# Mutating a minibinder against a DUF7674 family protein

The target is a DUF7674 family protein from Rhodocyclales, possibly a single domain of it.

Target sequence: MQTNAEFFRDARSKFPSLTEKADFHHLKYWGETPSEEQDSYSWFESVARALNSEMKREAYVKETRDFFAYVATILGNSSTEVQNCIDVAFVENLFWEVSPTKAGPYWALLPKSLQELYVDFHHRTPL

Starting binder sequence: MKDLSPEELRTILELVKRFKEFLSSDEANDEEAMKEHVDALREYLDEEDLEYLERAHDRFFKRKDPEKKNYMKEYLKKELEKFERDAEKELEQ

Predicted structure:
């Protein structure tokens, strides 16, 4: 995975249900439908927002696990551009405004490589 | 966006312009100067917009890696463009 545009396209193709949720959050806050040209980086923040919303509902567990595993695979097999997107746009924004009790089961599903990115930035877990 | 007068909306447009120019300058790493730009917008933003702006500001200075700071700078610009679009939309009324 060499570019955020490739990552954007691949993620949307493989996770259509999550894409619908992320696009809703993206449109609601930014006022525009995400575009590959202008939003391939920021859209992954919208993905994190969508997953955080599902965590608050204690829902979407299997799909979240599958997406976390996918992102960890991309992290291990991608350019610095894509790695920075995963770190800054996606992982940094996971668990925002999610209570420790509700975050716990999803943190347990988050692969160690992504947990390390989170802790490196936040200096704590979401628990 | 708060319920703002046309004059206040035009003030937002000027503040956004200045903040975007600052973010493109060599002075963008000056924390006090950045805080002044954030503070100038504070009284015009609703709670959600302010929370996101302040969080982006904090994330920018917490990140030490120049490439990752550049990504945060782009988030700040995107927030400012949202405020600009919102103000322009309100002025059309």
């Amino acid at each position: 995975m060499q570019t955020n545009a490739e990552f954007f396209r691949d993620a949307r193709s493989k996770f259509p249900s999550l894409t619908e949720k992320a696009d809703f959050h993206h449109l609601k806050y930014w006022g525009e439908t995400p575009s590959e040209e202008q939003d391939s980086y920021s859209w992954f923040e919208s993905v994190a927002r969508a997953l955080n919303s599902e965590m608050k509902r204690e829902a979407y567990v299997k799909e979240t696990r599958d997406f976390f595993a996918y992102v960890a695979t991309i992290l291990g097999n991608s350019s610095t551009e894509v790695q920075n997107c995963i770190d800054v746009a996606f992982v940094e924004n996971l668990f925002w405004e999610v209570s420790p009790t509700k975050a716990g089961p999803y943190w347990a599903l988050l692969p160690k490589s992504l947990q390390e990115l989170y802790v490196d930035f936040h200096h704590r877990t979401p628990l | 966006m708060k319920d703002l007068s046309p004059e206040e909306l035009r003030t937002i447009l000027e503040l956004v312009k200045r903040f975007k120019e600052f973010l493109s300058s060599d002075e963008a790493n000056d924390e006090e100067a950045m805080k002044e730009h954030v503070d100038a917008l504070r009284e015009y933003l609703d709670e959600e917009d302010l929370e996101y702006l302040e969080r982006a500001h904090d994330r920018f200075f917490k990140r030490k890696d120049p490439e990752k700071k550049n990504y945060m700078k782009e988030y700040l610009k995107k927030e400012l463009e949202k405020f600009e679009r919102d103000a322009e939309k309100e002025l059309e009324q």

All structures and binding outcomes here are computer predictions, not measurements.

## Trial 1: Glu79 to Asp

Changing the binder's Glu79 to Asp brings a large predicted loss in affinity. From helix 4, Glu79 hydrogen-bonds to target Tyr29 and lies against both that ring and target Trp30. Asp keeps the hydrogen bond but no longer packs against Tyr29, and neither does binder Glu48. The charge is unchanged, so the shorter reach is the likely problem. The starting sequence remains the working design.

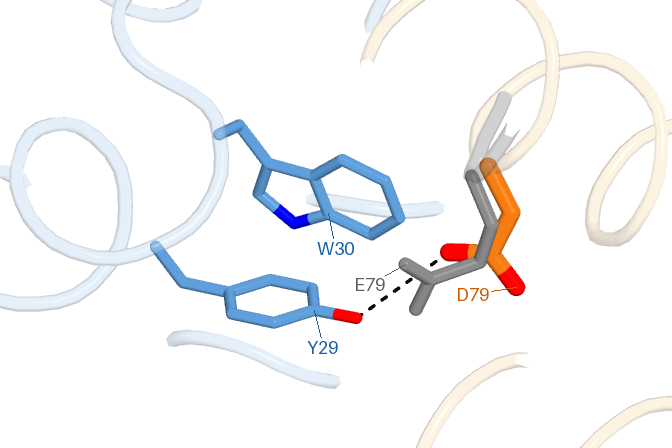
Glu79 to Asp near target Tyr29 and Trp30, with the old side chain gray, the new one orange and target residues blue. Throughout, dashed lines are the polar contacts of just the one model drawn; the text follows the consensus of the predictions, so the two can differ.

## Trial 2: Tyr52 to Trp

If Tyr52 to Trp is engineered into this binder, the target is predicted to find it a much looser partner. Tyr52, on helix 3, touches target Tyr29, Arg49 and Trp96. The larger ring gains a hydrogen bond to Tyr29 and contact with target Glu45, but both it and binder Glu51 lose Trp96, which may contribute to the drop. Tyr52 stays.

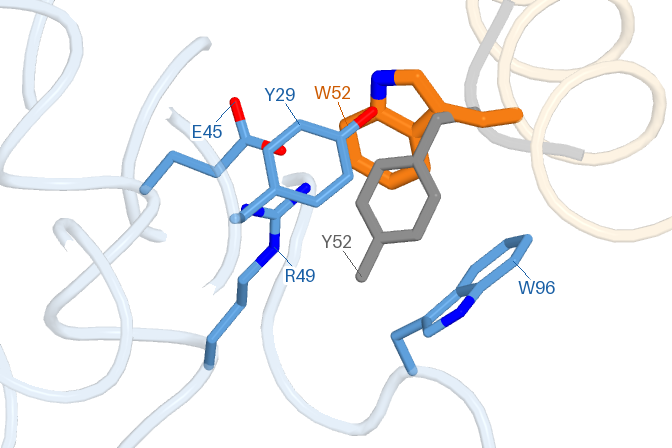
Tyr52 to Trp among target Tyr29, Glu45, Arg49 and Trp96.

## Trial 3: Arg55 to Trp

Arg55 to Trp is expected to make the binder far weaker than the working design. Arg55, on helix 3, hydrogen-bonds to target Asn93 and rests on target Trp96. Trp does both and also reaches target His122, so the contacts do not explain the loss. Its bulky double ring may simply fit poorly, and the mutation is dropped.

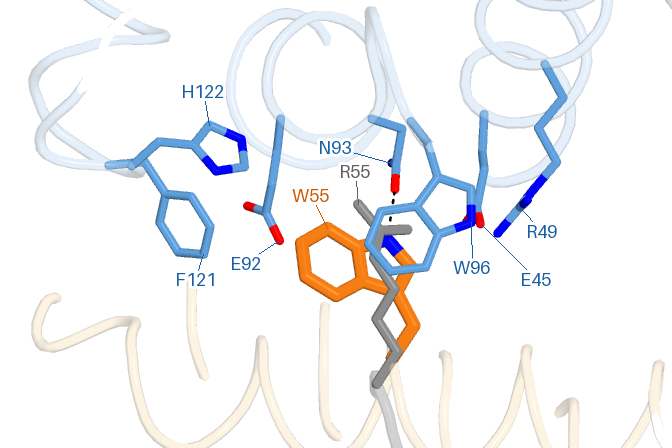
Arg55 to Trp, with target residues including Asn93, Trp96 and His122.

## Trial 4: Lys82 to Met

The model's output for Lys82 to Met is impaired binding. Lys82, on helix 4, lies against target Tyr29 and Trp30, whereas Met only grazes them. Binder Glu48, Glu51 and Tyr52 also each lose a contact. Aromatic rings can attract a positive amine, which may be why a neutral chain of similar length is a poor substitute. Lys82 stays.

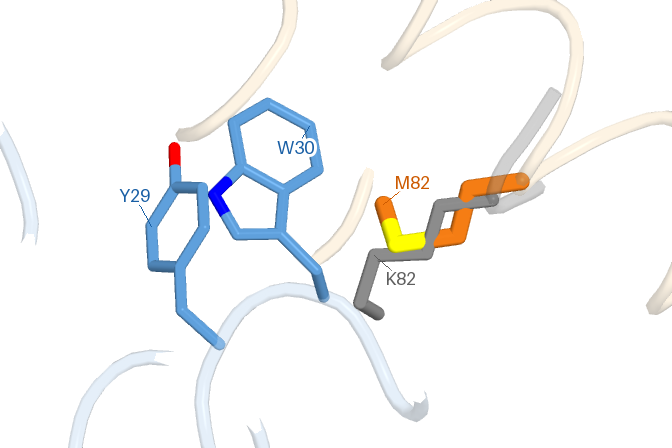
Lys82 to Met beside target Tyr29 and Trp30.

## Trial 5: Glu51 to Arg, Arg59 to Ala, Arg85 to Leu

The variant combining Glu51 to Arg, Arg59 to Ala and Arg85 to Leu shows a predicted loss in affinity. On helix 3, Arg51 turns a like-charge pairing with target Glu97 into a salt bridge. Ala59, however, gives up salt bridges to target Glu45 and Glu92 and hydrogen bonds to target Asn93 and the Val88 backbone. On helix 4, Leu85 loses its hold on target Trp30 and Glu32.

Binder Arg55 picks up Glu45, but the losses seem to outweigh the gains. No single mutation can be blamed, and none is kept.

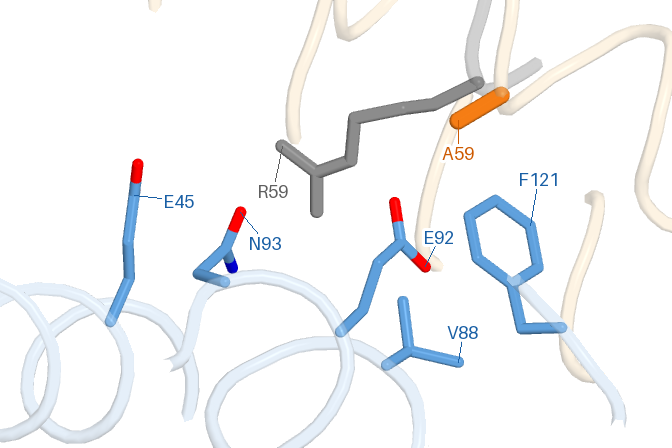
Arg59 to Ala near target Glu45, Val88, Glu92, Asn93 and Phe121.

## Trial 6: Ala28 to Val

With Ala28 to Val, the target is predicted to find the binder a tighter partner. This loop position makes no lasting contact with the target as either residue, so the contacts offer no explanation. An indirect effect on the binder's shape is possible. Val28 enters the working design.

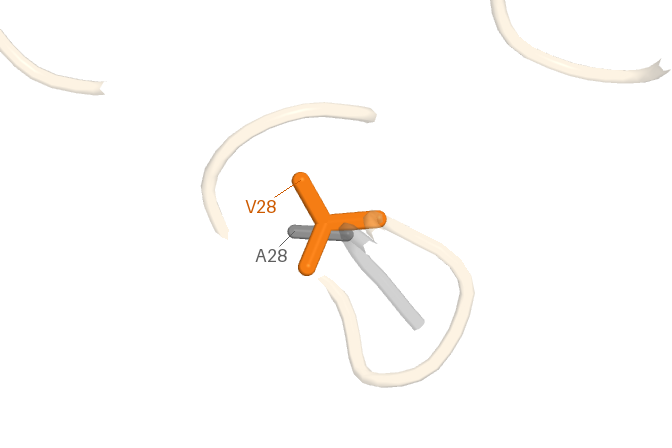
Ala28 to Val, with no target residue close enough to be drawn.

## Trial 7: Arg55 to Asn, Arg63 to Lys, Lys82 to Arg

Together, Arg55 to Asn, Arg63 to Lys and Lys82 to Arg are expected to weaken binding greatly. Asn55 reaches neither target Asn93 nor Trp96. Arg63, in the loop after helix 3, bridges target Asp87 and Glu92 and touches target Phe121; Lys keeps only the Glu92 bridge and leans on target Val88. Arg82 hydrogen-bonds to target Tyr29 but leaves Trp30.

Swapping Lys and Arg preserves charge but changes geometry. Any of the three mutations could be responsible, and all are discarded.

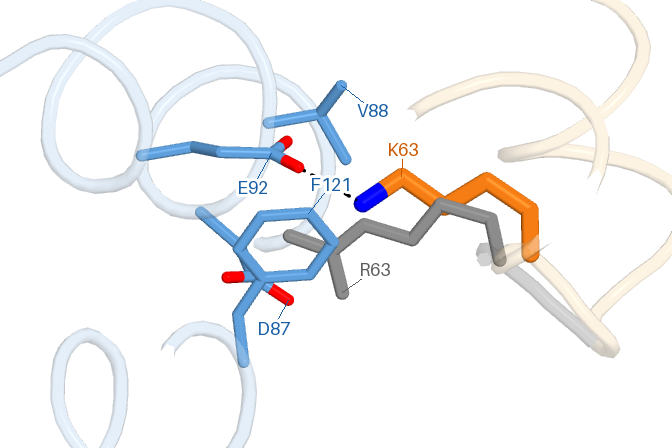
Arg63 to Lys near target Asp87, Val88, Glu92 and Phe121.

## Trial 8: Tyr52 to Trp

For Tyr52 to Trp, now alongside Val28, the model predicts impaired binding. Both rings pack against target Tyr29, Arg49 and Trp96, but only Tyr hydrogen-bonds to Arg49. Since Trp96 contact survives this time, its loss cannot be the whole story of trial 2. Trp seems to fit less well in these surroundings, and Tyr52 stays.

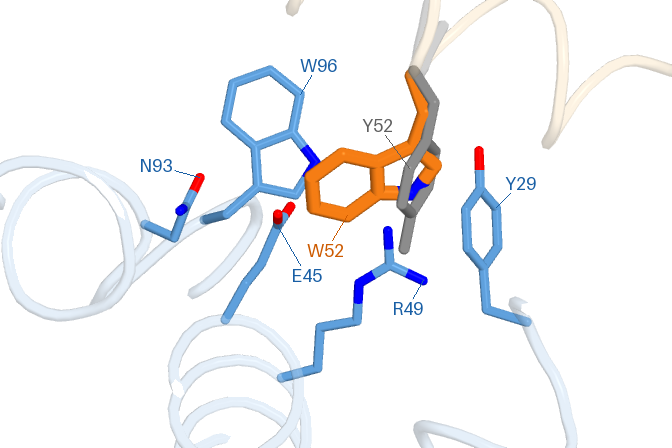
Tyr52 to Trp among target Tyr29, Glu45, Arg49, Asn93 and Trp96.

## Trial 9: Tyr71 to Leu, Met72 to Ile

The variant with Tyr71 to Leu and Met72 to Ile shows a predicted gain in affinity. On helix 4, Tyr71 touches only target Tyr41 in the working design, while Leu also reaches target Asn84 and Val88. Ile72 rests on Val88, as Met did.

Two branched hydrophobic side chains plausibly cover this patch more snugly, even though binder Arg59 loses its hydrogen bond to target Asn93. Their separate effects are unknown, and both are carried forward.

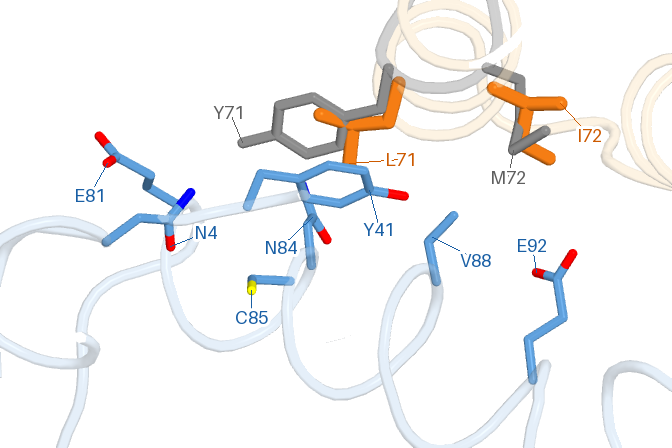
Tyr71 to Leu and Met72 to Ile, with target residues including Tyr41, Asn84 and Val88.

## Trial 10: Tyr52 to Trp, Ala56 to Arg, Asp86 to His

If Tyr52 to Trp, Ala56 to Arg and Asp86 to His go in together, the model expects a tighter partner for the target. Trp52 keeps target Tyr29 and Arg49 and adds target Glu45 and Asn93. Ala56, one turn along helix 3, had no stable contact; Arg reaches target Trp30 and forms a salt bridge with Glu45, despite the like charge of nearby Arg49. Position 86, on helix 4, stays out of contact.

Elsewhere, binder Glu74 and Tyr75 settle against target Tyr41, and Tyr75 against target Ser42. Binder Arg59 gives up Glu45, and both it and Arg55 lose a hydrogen bond to the target's backbone. Arg56 is a plausible contributor, as Trp52 alone was unfavorable twice, but it is not isolated and the background has changed too. All three join the working design.

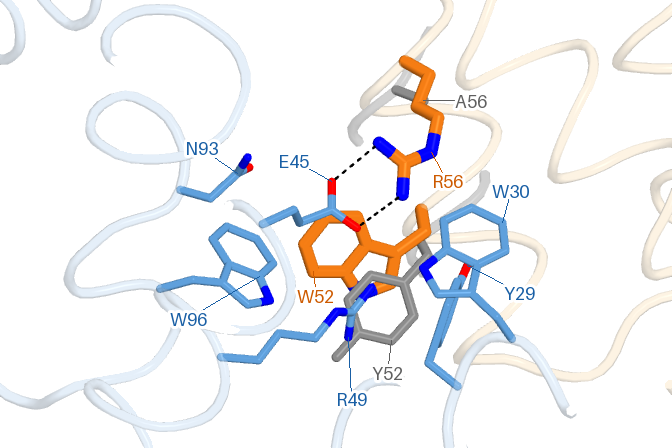
Tyr52 to Trp and Ala56 to Arg, with target residues including Tyr29, Trp30, Glu45, Arg49 and Asn93.

## Trial 11: Lys82 to Ala

Lys82 to Ala is expected to leave the binder weaker than the working design. Lys82 now hydrogen-bonds to both the side chain and backbone of target Tyr29 and packs against target Trp30. Ala can only brush Trp30. As with Met, the result suggests that the charged tip matters, and Lys82 is retained.

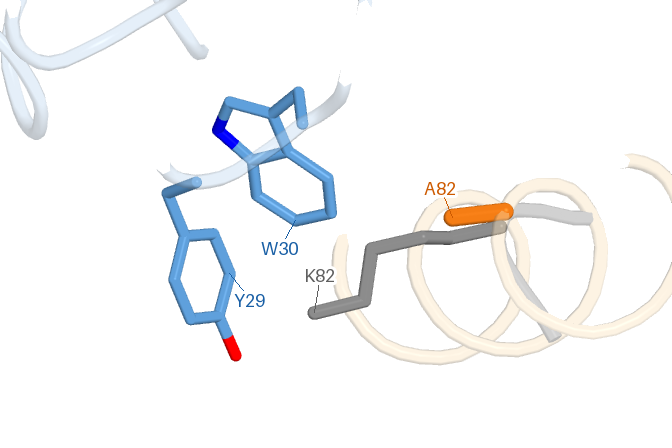
Lys82 to Ala beside target Tyr29 and Trp30.

## Trial 12: Glu48 to Asp, Glu67 to Gln

The model's output for Glu48 to Asp with Glu67 to Gln is essentially unaltered binding. On helix 3, the shorter Asp48 nearly loses touch with target Tyr29. On helix 4, Gln67 hydrogen-bonds to target Asn84 just as Glu did, so that bond apparently needs no charge. Neither mutation is adopted.

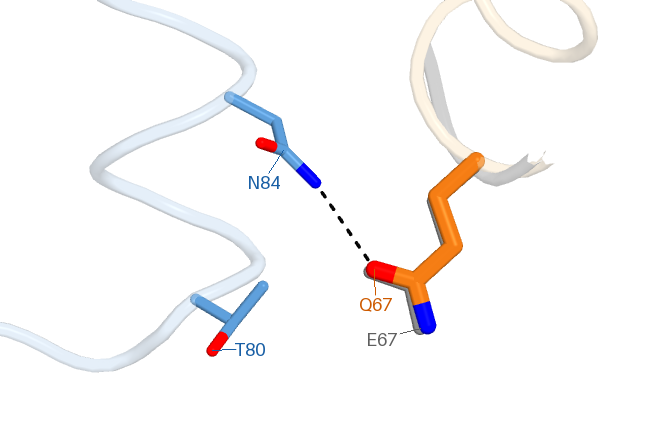
Glu67 to Gln near target Thr80 and Asn84.

## Trial 13: Asp49 to Glu, Arg55 to His, Lys82 to Ala

Combining Asp49 to Glu, Arg55 to His and Lys82 to Ala gives a predicted loss in affinity. Binder position 49, on helix 3, skims target Tyr29 either way, and His55 preserves the contacts with target Asn93 and Trp96. Ala82 again forfeits the hydrogen bonds to Tyr29, which trial 11 suggests is enough to account for the loss. The working design stands.

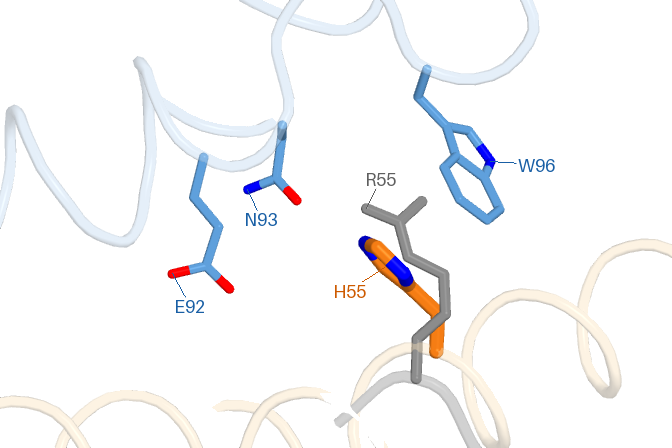
Arg55 to His near target Glu92, Asn93 and Trp96.

## Trial 14: Ile12 to Leu

With Ile12 to Leu, the target is predicted to find the binder much the same partner. This helix 1 position makes no persistent target contact before or after, and the two side chains are alike in size and hydrophobicity. Ile12 stays.

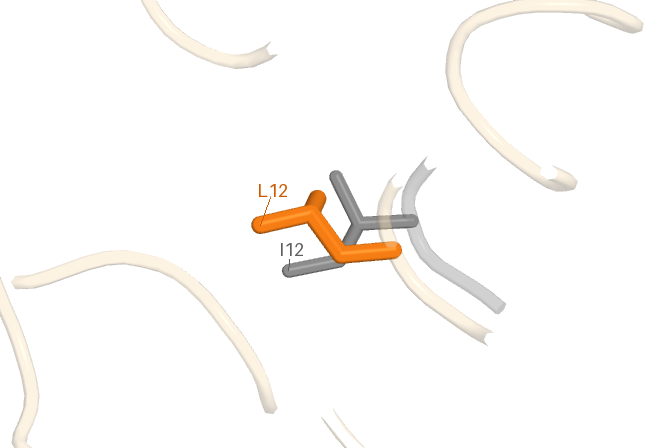
Ile12 to Leu, with no target residue near enough to appear.

## Trial 15: Glu51 to Val, Lys78 to Arg, Glu79 to Tyr

Glu51 to Val, Lys78 to Arg and Glu79 to Tyr together are expected to make the binder far weaker. Val51 hardly reaches target Trp96. On helix 4, Arg78 keeps target Trp30 and Asp39, and trades contact with target Ser42 for a salt bridge to target Glu32. Tyr79 keeps Trp30 but loses target Tyr29 entirely, and binder Glu48, Trp52 and Arg56 each lose a contact.

The disruption around Tyr29 echoes trial 1, making position 79 a suspect, though not a proven cause. None of the three is kept.

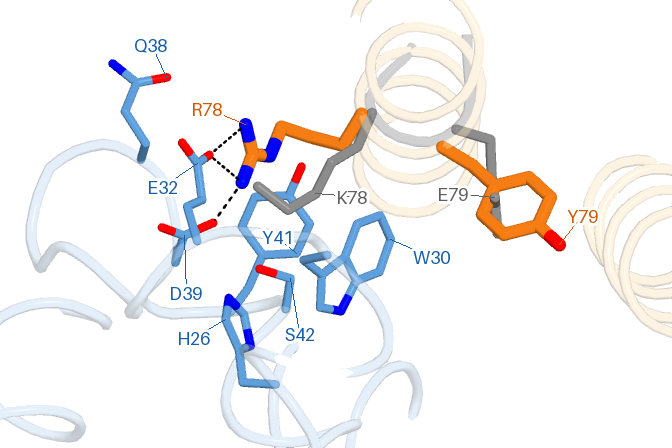
Lys78 to Arg and Glu79 to Tyr, with target residues including Trp30, Glu32, Asp39 and Ser42.

## Trial 16: Trp52 to Glu, Arg55 to Ser, Arg63 to Met

For Trp52 to Glu, Arg55 to Ser and Arg63 to Met, the model predicts severely impaired binding. Glu52 gains a salt bridge to target Arg49, but gives up most of the ring's packing and puts negative charge near target Glu45. Ser55 falls short of the target. Met63 keeps target Phe121 but cannot form salt bridges with target Asp87 or Glu92. Each change could plausibly hurt, and all are dropped.

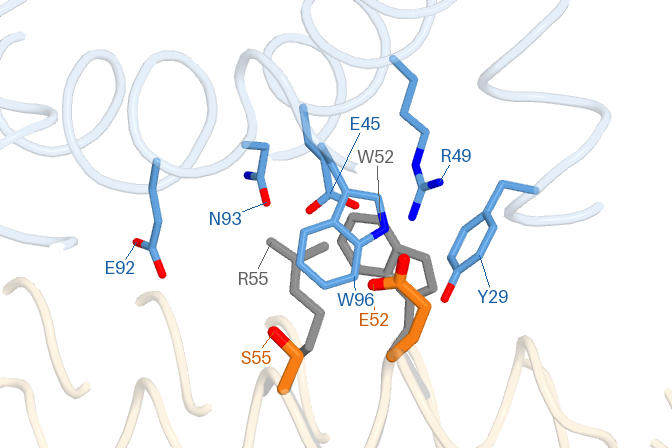
Trp52 to Glu and Arg55 to Ser, with target residues including Glu45, Arg49, Asn93 and Trp96.

## Trial 17: Phe61 to Gly

The Phe61 to Gly variant shows no appreciable change in predicted affinity. Neither residue makes regular contact with the target from this spot on helix 3. Binder Trp52 loses target Asn93, and binder Lys62 loses a hydrogen bond to the target's Phe121 backbone, at no evident cost. Gly tends to destabilize helices, so this result says little about the fold. Phe61 stays.

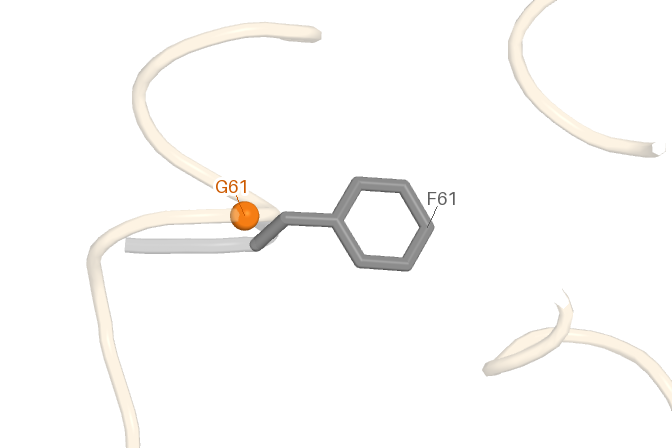
Phe61 to Gly, with no target residue within drawing range.

## Trial 18: Arg55 to His

If Arg55 to His is introduced alone, the target is expected to hold the binder about as tightly as before. His stays on target Trp96 but loses the hydrogen bond to target Asn93. Binder Arg59 gains one to the target's Glu92 backbone, while binder Trp52 leaves target Glu45. Neither a full positive charge nor the Asn93 bond seems essential at position 55. With no gain, Arg55 remains.

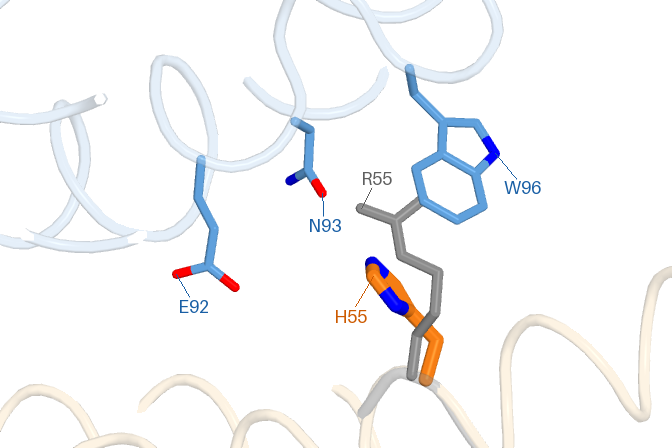
Arg55 to His beside target Glu92, Asn93 and Trp96.

## Trial 19: Arg55 to His, Arg63 to Gln

Arg55 to His with Arg63 to Gln is expected to leave the binder far weaker than the working design. His55 contacts target Asn93 and Trp96, but Gln63 loses the salt bridges to target Asp87 and Glu92 and scarcely meets target Phe121. Binder Glu51 also slips off Trp96.

Because His55 alone was neutral, the loss points to position 63. Arginine's broad, charged tip can engage two acids at once, which Lys, Met and Gln all fail to do here. Neither mutation is kept.

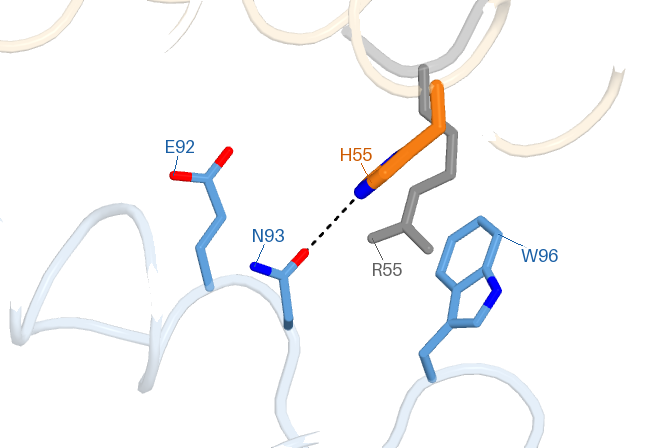
Arg55 to His with target Glu92, Asn93 and Trp96.

## The final design

The best design is the one from trial 10, carrying Ala28 to Val, Tyr52 to Trp, Ala56 to Arg, Tyr71 to Leu, Met72 to Ile and Asp86 to His. It is predicted to bind far better than the starting binder, and its interface is modelled with confidence.

Final binder sequence: MKDLSPEELRTILELVKRFKEFLSSDEVNDEEAMKEHVDALREYLDEEDLEWLERRHDRFFKRKDPEKKNLIKEYLKKELEKFERHAEKELEQ

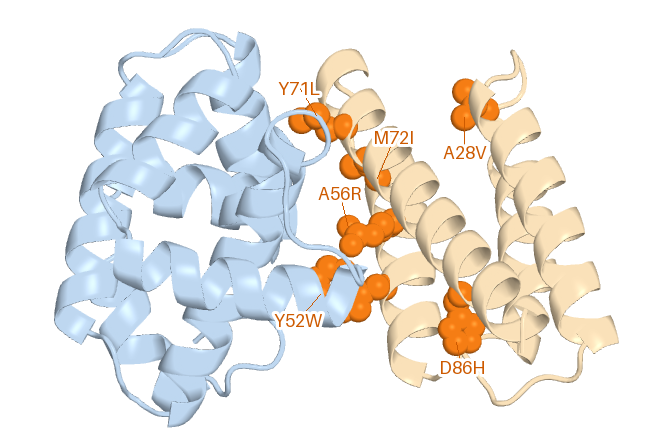
The whole final complex, with the target pale blue, the binder pale orange and side chains that differ from the start as orange spheres.

## What this target wants from a binder

The predictions favor an interface carried by binder helices 3 and 4 and the loop between them. Target Tyr29 and Trp30 are best served by long, charged side chains that both pack and hydrogen-bond: binder Glu79 and Lys82. The target's acids pair with positive residues, most clearly binder Arg63 with Asp87 and Glu92. Binder Arg56, Arg59, Lys68, Lys78 and Arg85 add salt bridges whose individual worth is untested.

Around target Tyr41 and Val88, the predictions favor the branched hydrophobic pair Leu71 and Ile72, with binder Tyr75 packing nearby. Binder position 52 appears to suit an aromatic ring, with Trp favored only in the company it has in trial 10. Position 55 accepts Arg or His against target Trp96. Val28 is favored for reasons the contacts do not reveal.

The predictions argue against shortening Glu79, removing the charge of Lys82, replacing Arg63 or placing Trp at position 55. They also caution against judging a mutation by one new contact, since several variants gain a hydrogen bond or salt bridge and are still predicted to bind more weakly.